Side-chain recognition between a minibinder and a bacterial polyketide cyclase

A glutamate projects from a helix of this bacterial polyketide cyclase, placing a negative charge beside a surface rich in phenylalanine, isoleucine and proline. A 90-residue minibinder is modelled across this site, with two helices on the target and the long loop between them reaching the glutamate. Every structure and binding outcome here comes from computation rather than experiment.

Target sequence: MRAATRSITIDVHPAWVFEFVSNPVNLPLWSRSFCLSVFQHEEAWFIESPHGPIQVYMQADPETGVIDQYLYPTPEIQVLIPMRVVPNQSGTEFIFTLFQPDDISEEDYQQEIYWVEQELQTLKKLLEEPENIPN

Starting binder sequence: NEEKEKEKAELKKQMKELNESYHKQMDEVMEKWDKEHGHHHHHHHHHYHRVFLRHGHHHYSEETLLIMIEIFTTAMKEYQALKALLDALQ

Predicted complex (target, then binder):
């Protein structure tokens, strides 16, 4: 299966980046091409899509900086979005991998990579200027 | 061994029936919403790539989302239970 990995340097402490990204409540703040809103129901997290709710589960380990985002568009289907937070001098390198399923065209896959790149830029801007975080 | 394969086949049948029931229930909720909001296109394509999971301009009310989430949650619990039984036979 083809994969594309993108990374971005964020000039804040890795612990902050990890806490922010691993919390589903923050998805609408940075992952905007994918997530407009997030809901919690019976301790499970859901995002809205035109095809119904998608369950989101963050399997995150602060010791390694690994954040494995699992998406369940239906109960039968699991989609993995692997992410990682690593130190880069006094800041952070945030790493995001997107797989290309066999039934997704090259054109659609490249479009999704473009949106991921935009979301990473949004995350960087948001965290480096915390005055812009709603709350 | 033959009995084990029968049990696996029965579990797979139940999981398939559960998935079909889930989609039927979800389709009914979405069709009702589309009719009430003037949308005539009904497409349930199996495009679960992130680009097709993006938000649209036709987001559901909180009440409708909660109905959908209850349908999803019930189906997920049953699906996970059946999958655990199937995995134990592997």
């Amino acid at each position: 299966m083809r994969a594309a990995t993108r990374s971005i340097t964020i000039d804040v402490h890795p612990a902050w980046v990890f806490e922010f990204v691993s919390n589903p409540v923050n998805l609408p703040l940075w992952s905007r091409s994918f997530c407009l809103s997030v809901f919690q129901h019976e301790e499970a997290w859901f995002i809205e899509s035109p095809h119904g709710p998608i369950q989101v589960y963050m399997q995150a380990d602060p010791e390694t900086g690994v954040i494995d985002q699992y998406l369940y568009p239906t109960p039968e289907i699991q989609v993995l979005i692997p992410m990682r937070v690593v130190p880069n001098q006094s800041g952070t390198e945030f790493i995001f991998t997107l797989f290309q399923p066999d039934d997704i065209s090259e054109e659609d896959y490249q479009q999704e990579i473009y949106w991921v790149e935009q979301e990473l830029q949004t995350l960087k801007k948001l965290l480096e200027e915390p005055e812009n975080i709603p709350n | 061994n033959e009995e084990k394969e029968k049990e696996k086949a029965e579990l797979k049948k139940q999981m398939k029936e559960l998935n079909e029931s889930y989609h039927k229930q979800m389709d009914e909720v979405m069709e009702k919403w589309d009719k009430e909001h003037g949308h005539h296109h009904h497409h349930h394509h199996h495009h679960y790539h992130r680009v097709f999971l993006r938000h649209g301009h036709h987001h559901y009310s909180e009440e409708t989302l909660l109905i959908m989430i209850e349908i999803f949650t019930t189906a997920m619990k049953e699906y996970q239970a059946l999958k655990a039984l199937l995995d134990a036979l592997q």

The glutamate is Glu112, and both it and target Glu119 form salt bridges with binder Arg50. The binder's first helix lies along target Thr74, Pro75 and Glu76, while its second covers target Phe39, His41, Phe46 and Pro53. Each variant makes several swaps in the binder and is compared with the baseline, the best design up to that point.

Leu53Ile/Leu65Ala/Glu70Gln ranks far lower than the starting design. Ile53 still touches target Phe34 but no longer Ile54. Ala65 gives up the leucine's contacts with target Phe39 and Glu48, and Gln70 loses the hydrogen bond to target His41. Removing a negative charge near target Glu42 might be expected to help, but any such benefit appears outweighed by the thinner interface.

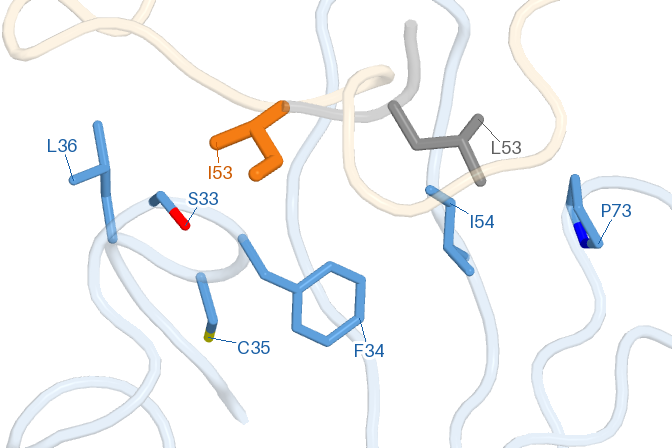
Leu53Ile is shown near target Phe34 and Ile54, with the old side chain gray, the new one orange and target residues blue. Only one of the repeated predictions is pictured each time, with dashes for its possible hydrogen bonds; a bond that most other predictions lack is treated as absent in the text.

With Tyr48Lys/Arg50Thr/Tyr79Lys, predicted affinity is about unchanged, and the baseline stays. Thr50 lacks the salt bridges to target Glu112 and Glu119, but the binder settles into a shifted pose. There the backbone of Lys48 hydrogen-bonds to target Asp103, and Lys79 bonds to the backbone of target Pro75. These new interactions may offset the lost ones.

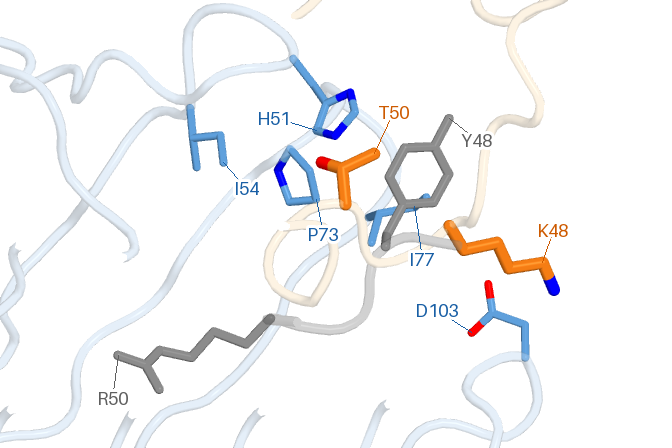
Arg50Thr and Tyr48Lys appear with target His51, Ile77 and Asp103, the old binder overlaid on the new pose.

Tyr22Trp/Phe72Pro/Tyr79Leu is predicted to weaken binding greatly. In the baseline, binder Phe72 nestles among target Phe46, Gln55, Tyr72, Thr74 and Pro75, and both replaced tyrosines also touch Pro75. The variant cannot be placed reliably, so its contacts are unknown. Proline is a plausible culprit, since it removes the aromatic ring and interrupts backbone hydrogen bonding in the second helix.

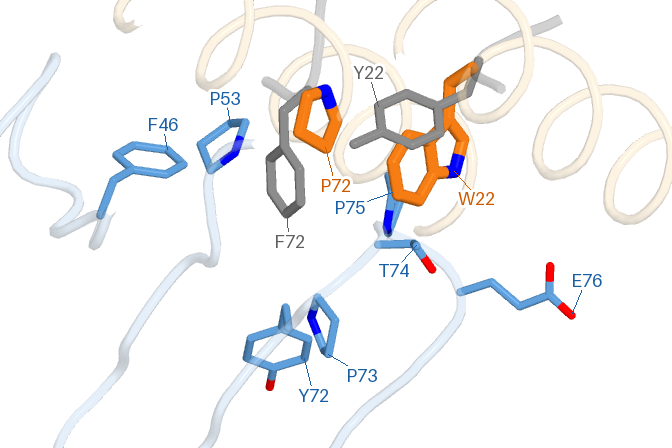
Phe72Pro and Tyr22Trp are laid onto the earlier pose, beside target Phe46, Thr74 and Pro75.

Asn19Phe/Arg54Phe/Phe72Pro also ranks far lower, again without a dependable pose. The recurring proline adds to the suspicion against it. However, Phe19 cannot reproduce the asparagine's hydrogen bond to target Glu76, and Phe54 puts a nonpolar ring where arginine meets target Ser33, so the cause may be shared.

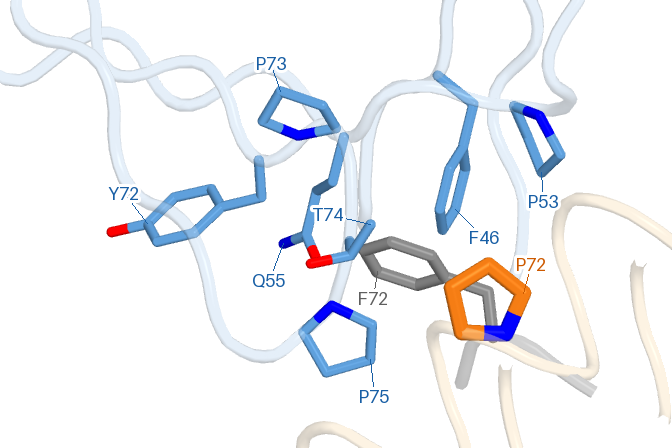
Phe72Pro is superimposed on the earlier pose, among target Phe46, Gln55 and Tyr72.

Val51Ala/Phe52Tyr/His55Pro raises predicted affinity, and all three loop swaps enter the baseline. Tyr52 keeps the ring contact with target Ile104 and adds a hydrogen bond to Asp108, a natural partner for its hydroxyl. Ala51 rests against target Glu112, though the valine's backbone hydrogen bond is gone, and Pro55 preserves the contact with target Leu36. Nearby, binder His49 now reaches target Leu98 and bonds to the backbone of Phe99. The whole loop seems better seated, although no single swap can take the credit.

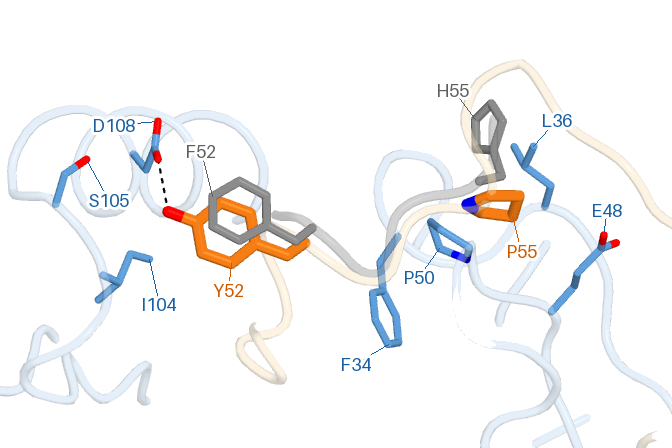
His55Pro and Phe52Tyr are drawn with target Leu36, Ile104 and Asp108.

Predicted affinity falls steeply for Asn19Tyr/Tyr22Trp/Arg54Tyr. In the new baseline, Arg54 forms a salt bridge with target Glu112 and a hydrogen bond to the backbone of Ser33. Tyrosine removes that charge, while the larger rings on the first helix may crowd the target's Thr74 to Glu76 stretch. With no trustworthy pose, both explanations remain conjecture.

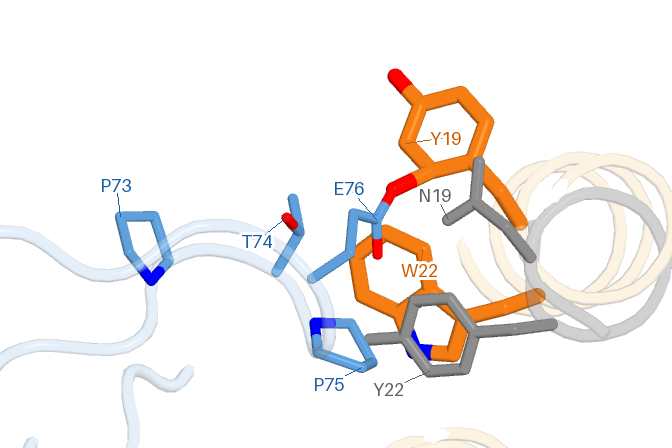
Tyr22Trp and Asn19Tyr are shown beside target Thr74, Pro75 and Glu76.

Arg54Phe/Ile69Thr/Phe72Met ranks lower. Phe54 finds no lasting partner to replace target Glu112. On the second helix, Thr69 stays near target His41 and Phe46 but leaves Pro53, and Met72 keeps Phe46 while exchanging target Gln55 and Tyr72 for Pro53 and Ile54. A flexible chain may fill this space less well than a flat ring.

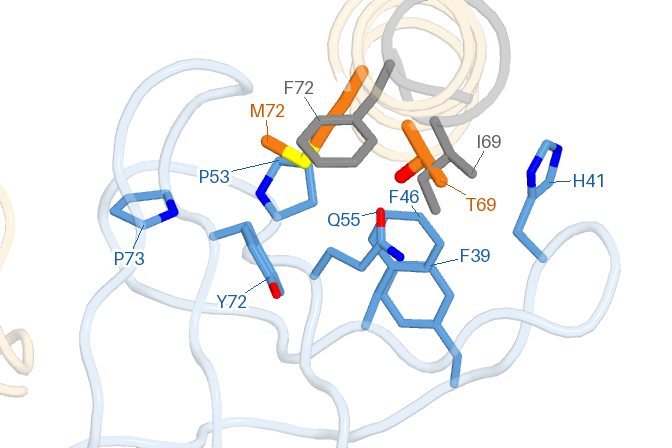
Phe72Met and Ile69Thr appear among target His41, Phe46, Pro53 and Gln55.

His23Ile/Met30Ile/Leu65Met is predicted to strengthen binding and becomes the baseline. The two isoleucines on the first helix keep their predecessors' partners, target Thr74 and His51 respectively. Met65 retains target Phe39 and Pro53 and also extends to Glu48, suggesting that a long, pliable nonpolar chain suits this patch. Binder Asn19 meanwhile gains hydrogen bonds to target Thr74 and the backbone of Glu76, so the benefit may come from either helix.

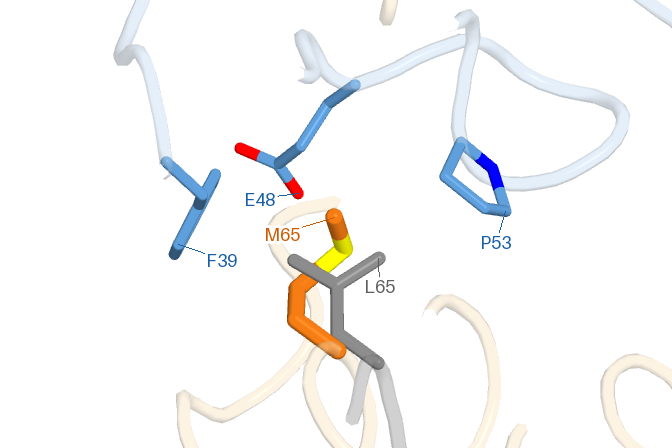
Leu65Met is drawn with target Phe39, Glu48 and Pro53.

For Tyr22Trp/Glu70Leu/Phe72Leu, predicted affinity falls sharply. Leu70 cannot keep the hydrogen bond to target His41, and Leu72 touches target Phe46 and Pro53 without reaching Gln55, Tyr72 or Thr74. Trp22 has the same partners as the tyrosine, but neighbouring Asn19 loses its hydrogen bonds to the target, perhaps displaced by the larger ring.

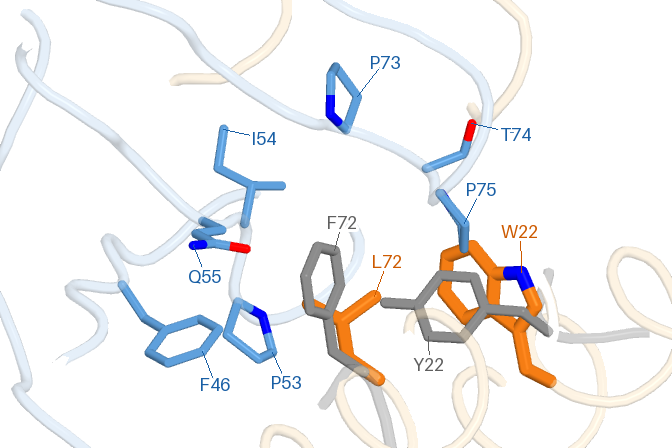
Phe72Leu and Tyr22Trp are shown with target Phe46, Pro53, Thr74 and Pro75.

Asn19His/Pro55Gly/Phe72Leu ranks far below the baseline. His19 merely touches target Thr74, where asparagine hydrogen-bonds to both Thr74 and Glu76. Gly55 trades contacts with target Leu36 and Glu48 for a backbone bond to Phe34, and probably loosens the loop. Leu72 again falls short of target Gln55 and Tyr72.

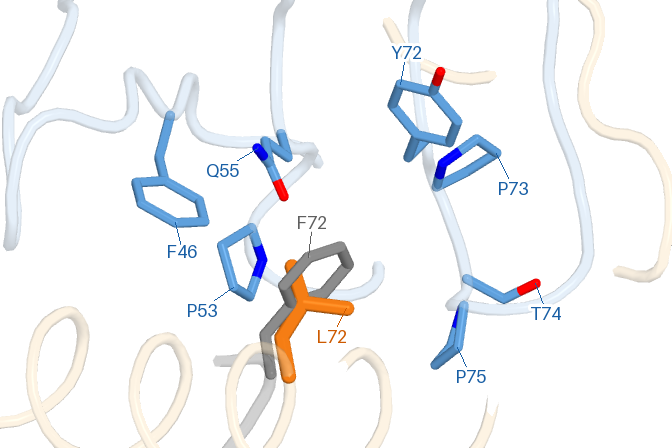
Phe72Leu appears beside target Phe46, Pro53, Gln55 and Pro75.

Asn19Lys/Ile69Tyr/Thr73Lys is predicted to weaken binding severely, and its position on the target is uncertain. Baseline Ile69 fits among target Phe39, His41, Phe46 and Pro53, where tyrosine may be too bulky. The lysines could also disturb Asn19's hydrogen bonds and Thr73's contact with target His41.

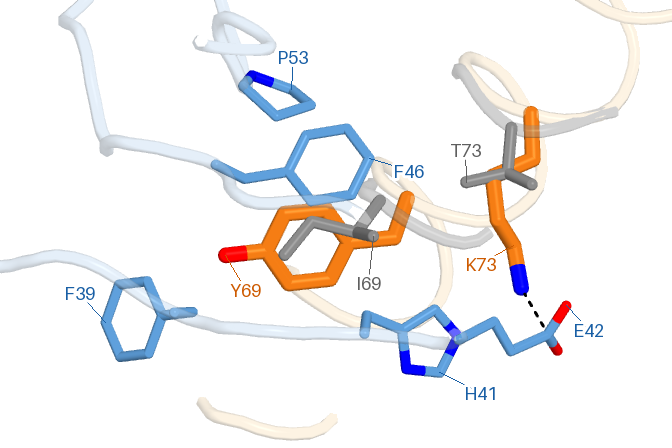
Ile69Tyr and Thr73Lys are drawn near target Phe39, His41 and Phe46.

Tyr22Gln/Arg54Met/Phe72Trp lowers predicted affinity. Trp72 retains most of the phenylalanine's partners and adds a hydrogen bond to the backbone of target Tyr72. Yet both it and Gln22 lose target Thr74, and neutral Met54 stays beside target Ser33 without the salt bridge to Glu112. The new bond apparently does not repay these losses.

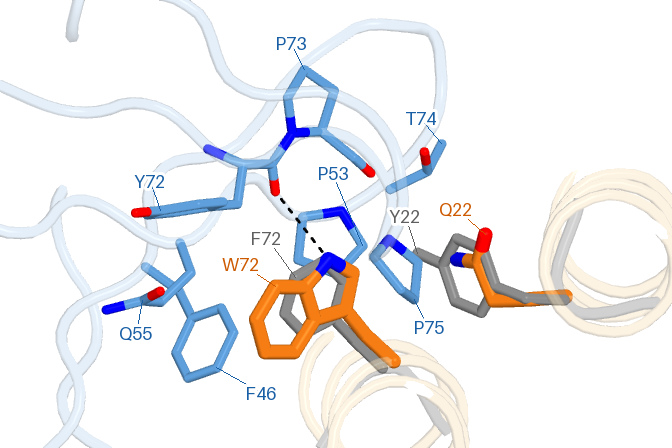
Phe72Trp and Tyr22Gln are shown among target Phe46, Tyr72, Thr74 and Pro75.

Tyr22Phe/Arg54Gln/Lys77Arg ranks lower. Phe22 still lies against target Thr74 and Pro75, and Arg77 preserves the salt bridge to target Glu42. Gln54, by contrast, lets go of target Ser33 and Glu112. That makes the lost arginine the likeliest cause, although contacts also slip elsewhere, including that of binder His49 with target Leu98.

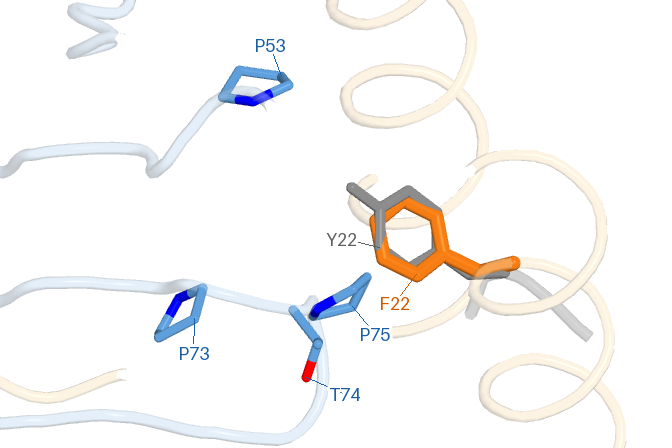
Tyr22Phe appears next to target Pro73, Thr74 and Pro75.

With His49Met/Ala51Tyr/Phe72Trp, predicted affinity falls. Met49 abandons the histidine's place among target Leu98, Pro101 and Ile104, along with its bond to the Phe99 backbone. Tyr51 only grazes target Asp108 and Glu112. Trp72 again bonds to the backbone of target Tyr72, so the disturbed loop is the more evident weakness.

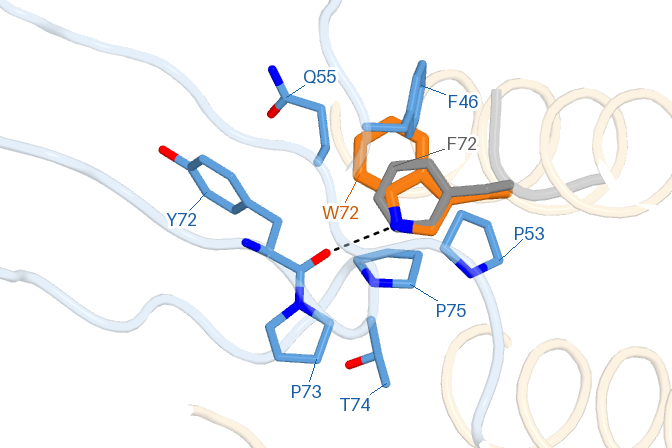
Phe72Trp is drawn with target Phe46, Pro53, Gln55 and Tyr72.

Ile30Leu/Arg50Gln/Met65Val is predicted to weaken binding by a wide margin. Leu30 keeps target His51, but Gln50 touches only target Ile104, forfeiting the arginine's salt bridges and its contacts with Phe34 and Leu98. Binder His49 and Tyr52 lose their bonds to target Phe99 and Asp108. The short Val65 reaches only target Phe39, so loop and helix probably both suffer.

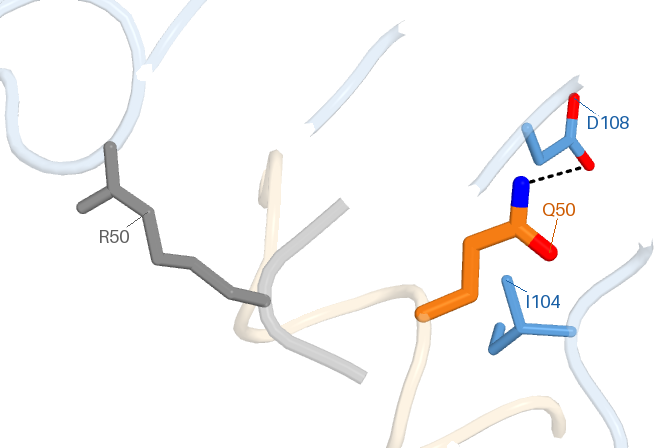
Arg50Gln is shown with target Ile104 and Asp108, the old binder overlaid on the new pose.

Ala51Pro/Tyr60Ile/Tyr79Leu ranks much lower. Ile60 and Leu79 keep the tyrosines' contacts, but binder Pro51 leaves target Glu112 for Phe34, Pro50, His51 and Ile54. The pose shifts, and the first helix loses contacts at target Gly52, Thr74 and Glu76. Proline's restricted backbone may redirect the loop at the expense of the wider fit.

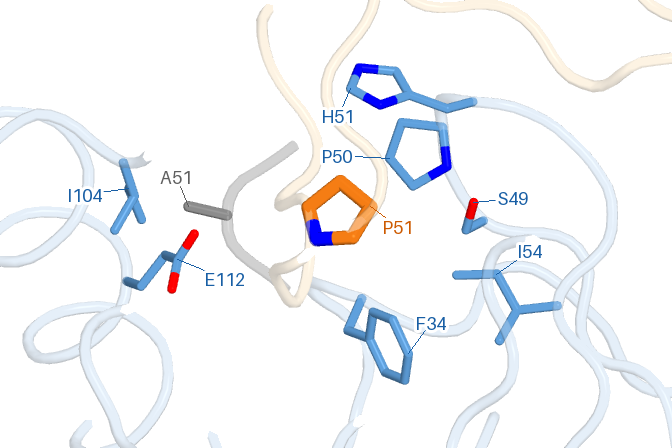
Ala51Pro appears with target Phe34, His51, Ile54 and Glu112.

Tyr48Met/Ala51Met/Ile69Glu brings a large fall in predicted affinity. Glu69 loses target Phe39 and Phe46, consistent with a carboxylate being ill suited to an aromatic patch. Met48 exchanges target Thr74 for His51. Met51 gains target Pro101, Ile104 and Tyr109, but binder His49 and Arg50 both part from target Leu98, so its added bulk may unseat its neighbours.

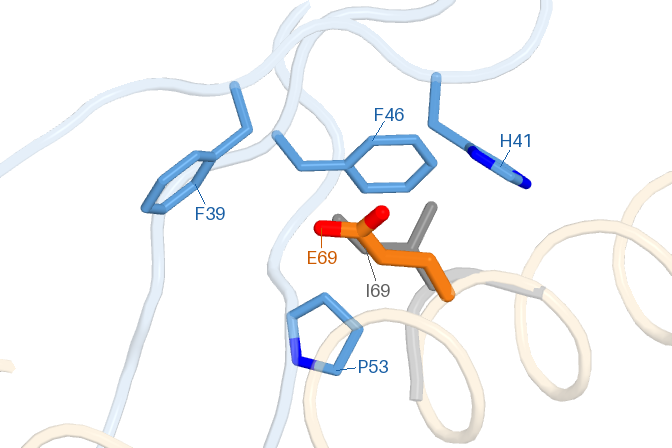
Ile69Glu is drawn among target Phe39, His41, Phe46 and Pro53.

Lys16Arg/Ala51Leu/Met68Val likewise ranks far lower. Position 16 is marginal to the interface with either residue, and Val68 still meets target Pro53. Leu51, however, loses target Glu112, while binder His49 again separates from target Leu98 and Phe99. This supports the inference that the loop sits best with a small residue at position 51.

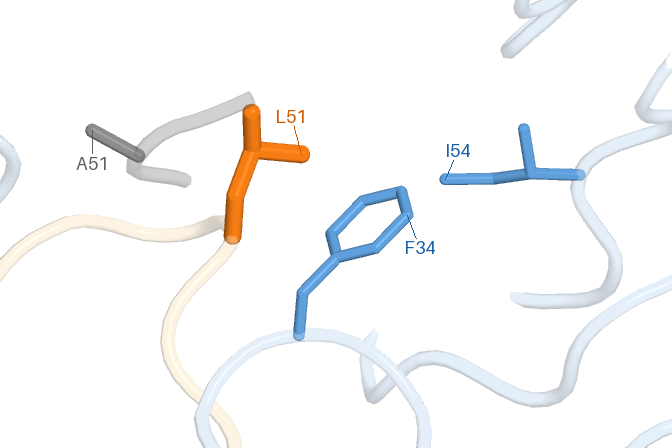
Ala51Leu is shown near target Phe34 and Ile54, with the old binder laid onto the new pose.

Arg50Lys/Arg54Lys/Met68Ile is predicted to weaken binding greatly. Ile68 keeps target Pro53, but neither lysine maintains a salt bridge, and the pose shifts, separating binder Met26 and Ile30 from target Gly52 and His51. Charge alone seems insufficient here: arginine's longer reach and flat guanidinium group probably match the target's carboxylates better.

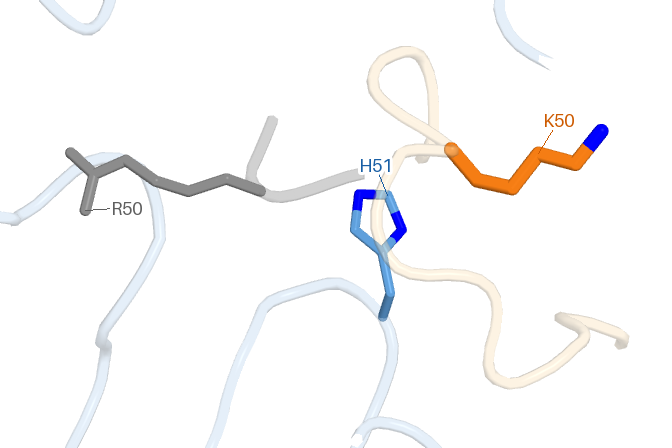
Arg50Lys appears beside target His51, the old binder superimposed on the new pose.

The best design overall combines Val51Ala/Phe52Tyr/His55Pro with His23Ile/Met30Ile/Leu65Met. It ranks far higher than the starting design, and its interface is predicted with confidence.

Final binder sequence: NEEKEKEKAELKKQMKELNESYIKQMDEVIEKWDKEHGHHHHHHHHHYHRAYLRPGHHHYSEETMLIMIEIFTTAMKEYQALKALLDALQ

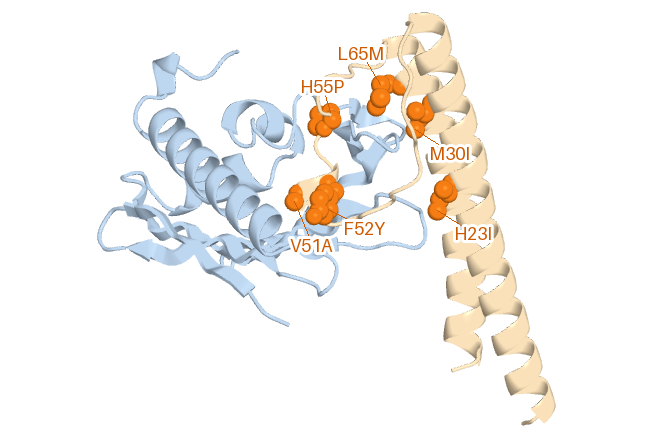
The whole final complex shows the target in pale blue and the binder in pale orange, with side chains that differ from the start as orange spheres.

The predictions favor a binder that pairs a polar loop with closely fitted helices, though each preference is inferred from swaps made in groups. In the loop, they favor arginine at 50 and 54 facing the target's acidic helix, histidine at 49 against target Leu98 and Phe99, and tyrosine at 52 for target Asp108, supported by a small alanine at 51, leucine at 53 and proline at 55. Arg50 is replaced without evident cost only in a variant that shifts pose and finds other hydrogen bonds.

On the helices, the predictions favor phenylalanine at 72 spanning target Phe46, Gln55 and Tyr72, a compact hydrophobic residue at 69, and a long nonpolar one at 65. Asn19 and Glu70 supply hydrogen bonds, while Tyr22, Ile23 and Ile30 cover the target's loops. The changes to avoid are proline or an aliphatic chain at 72, polarity or bulk at 69, a short chain at 65, tryptophan at 22, a large residue or proline at 51, and lysines as stand-ins for the loop's arginines.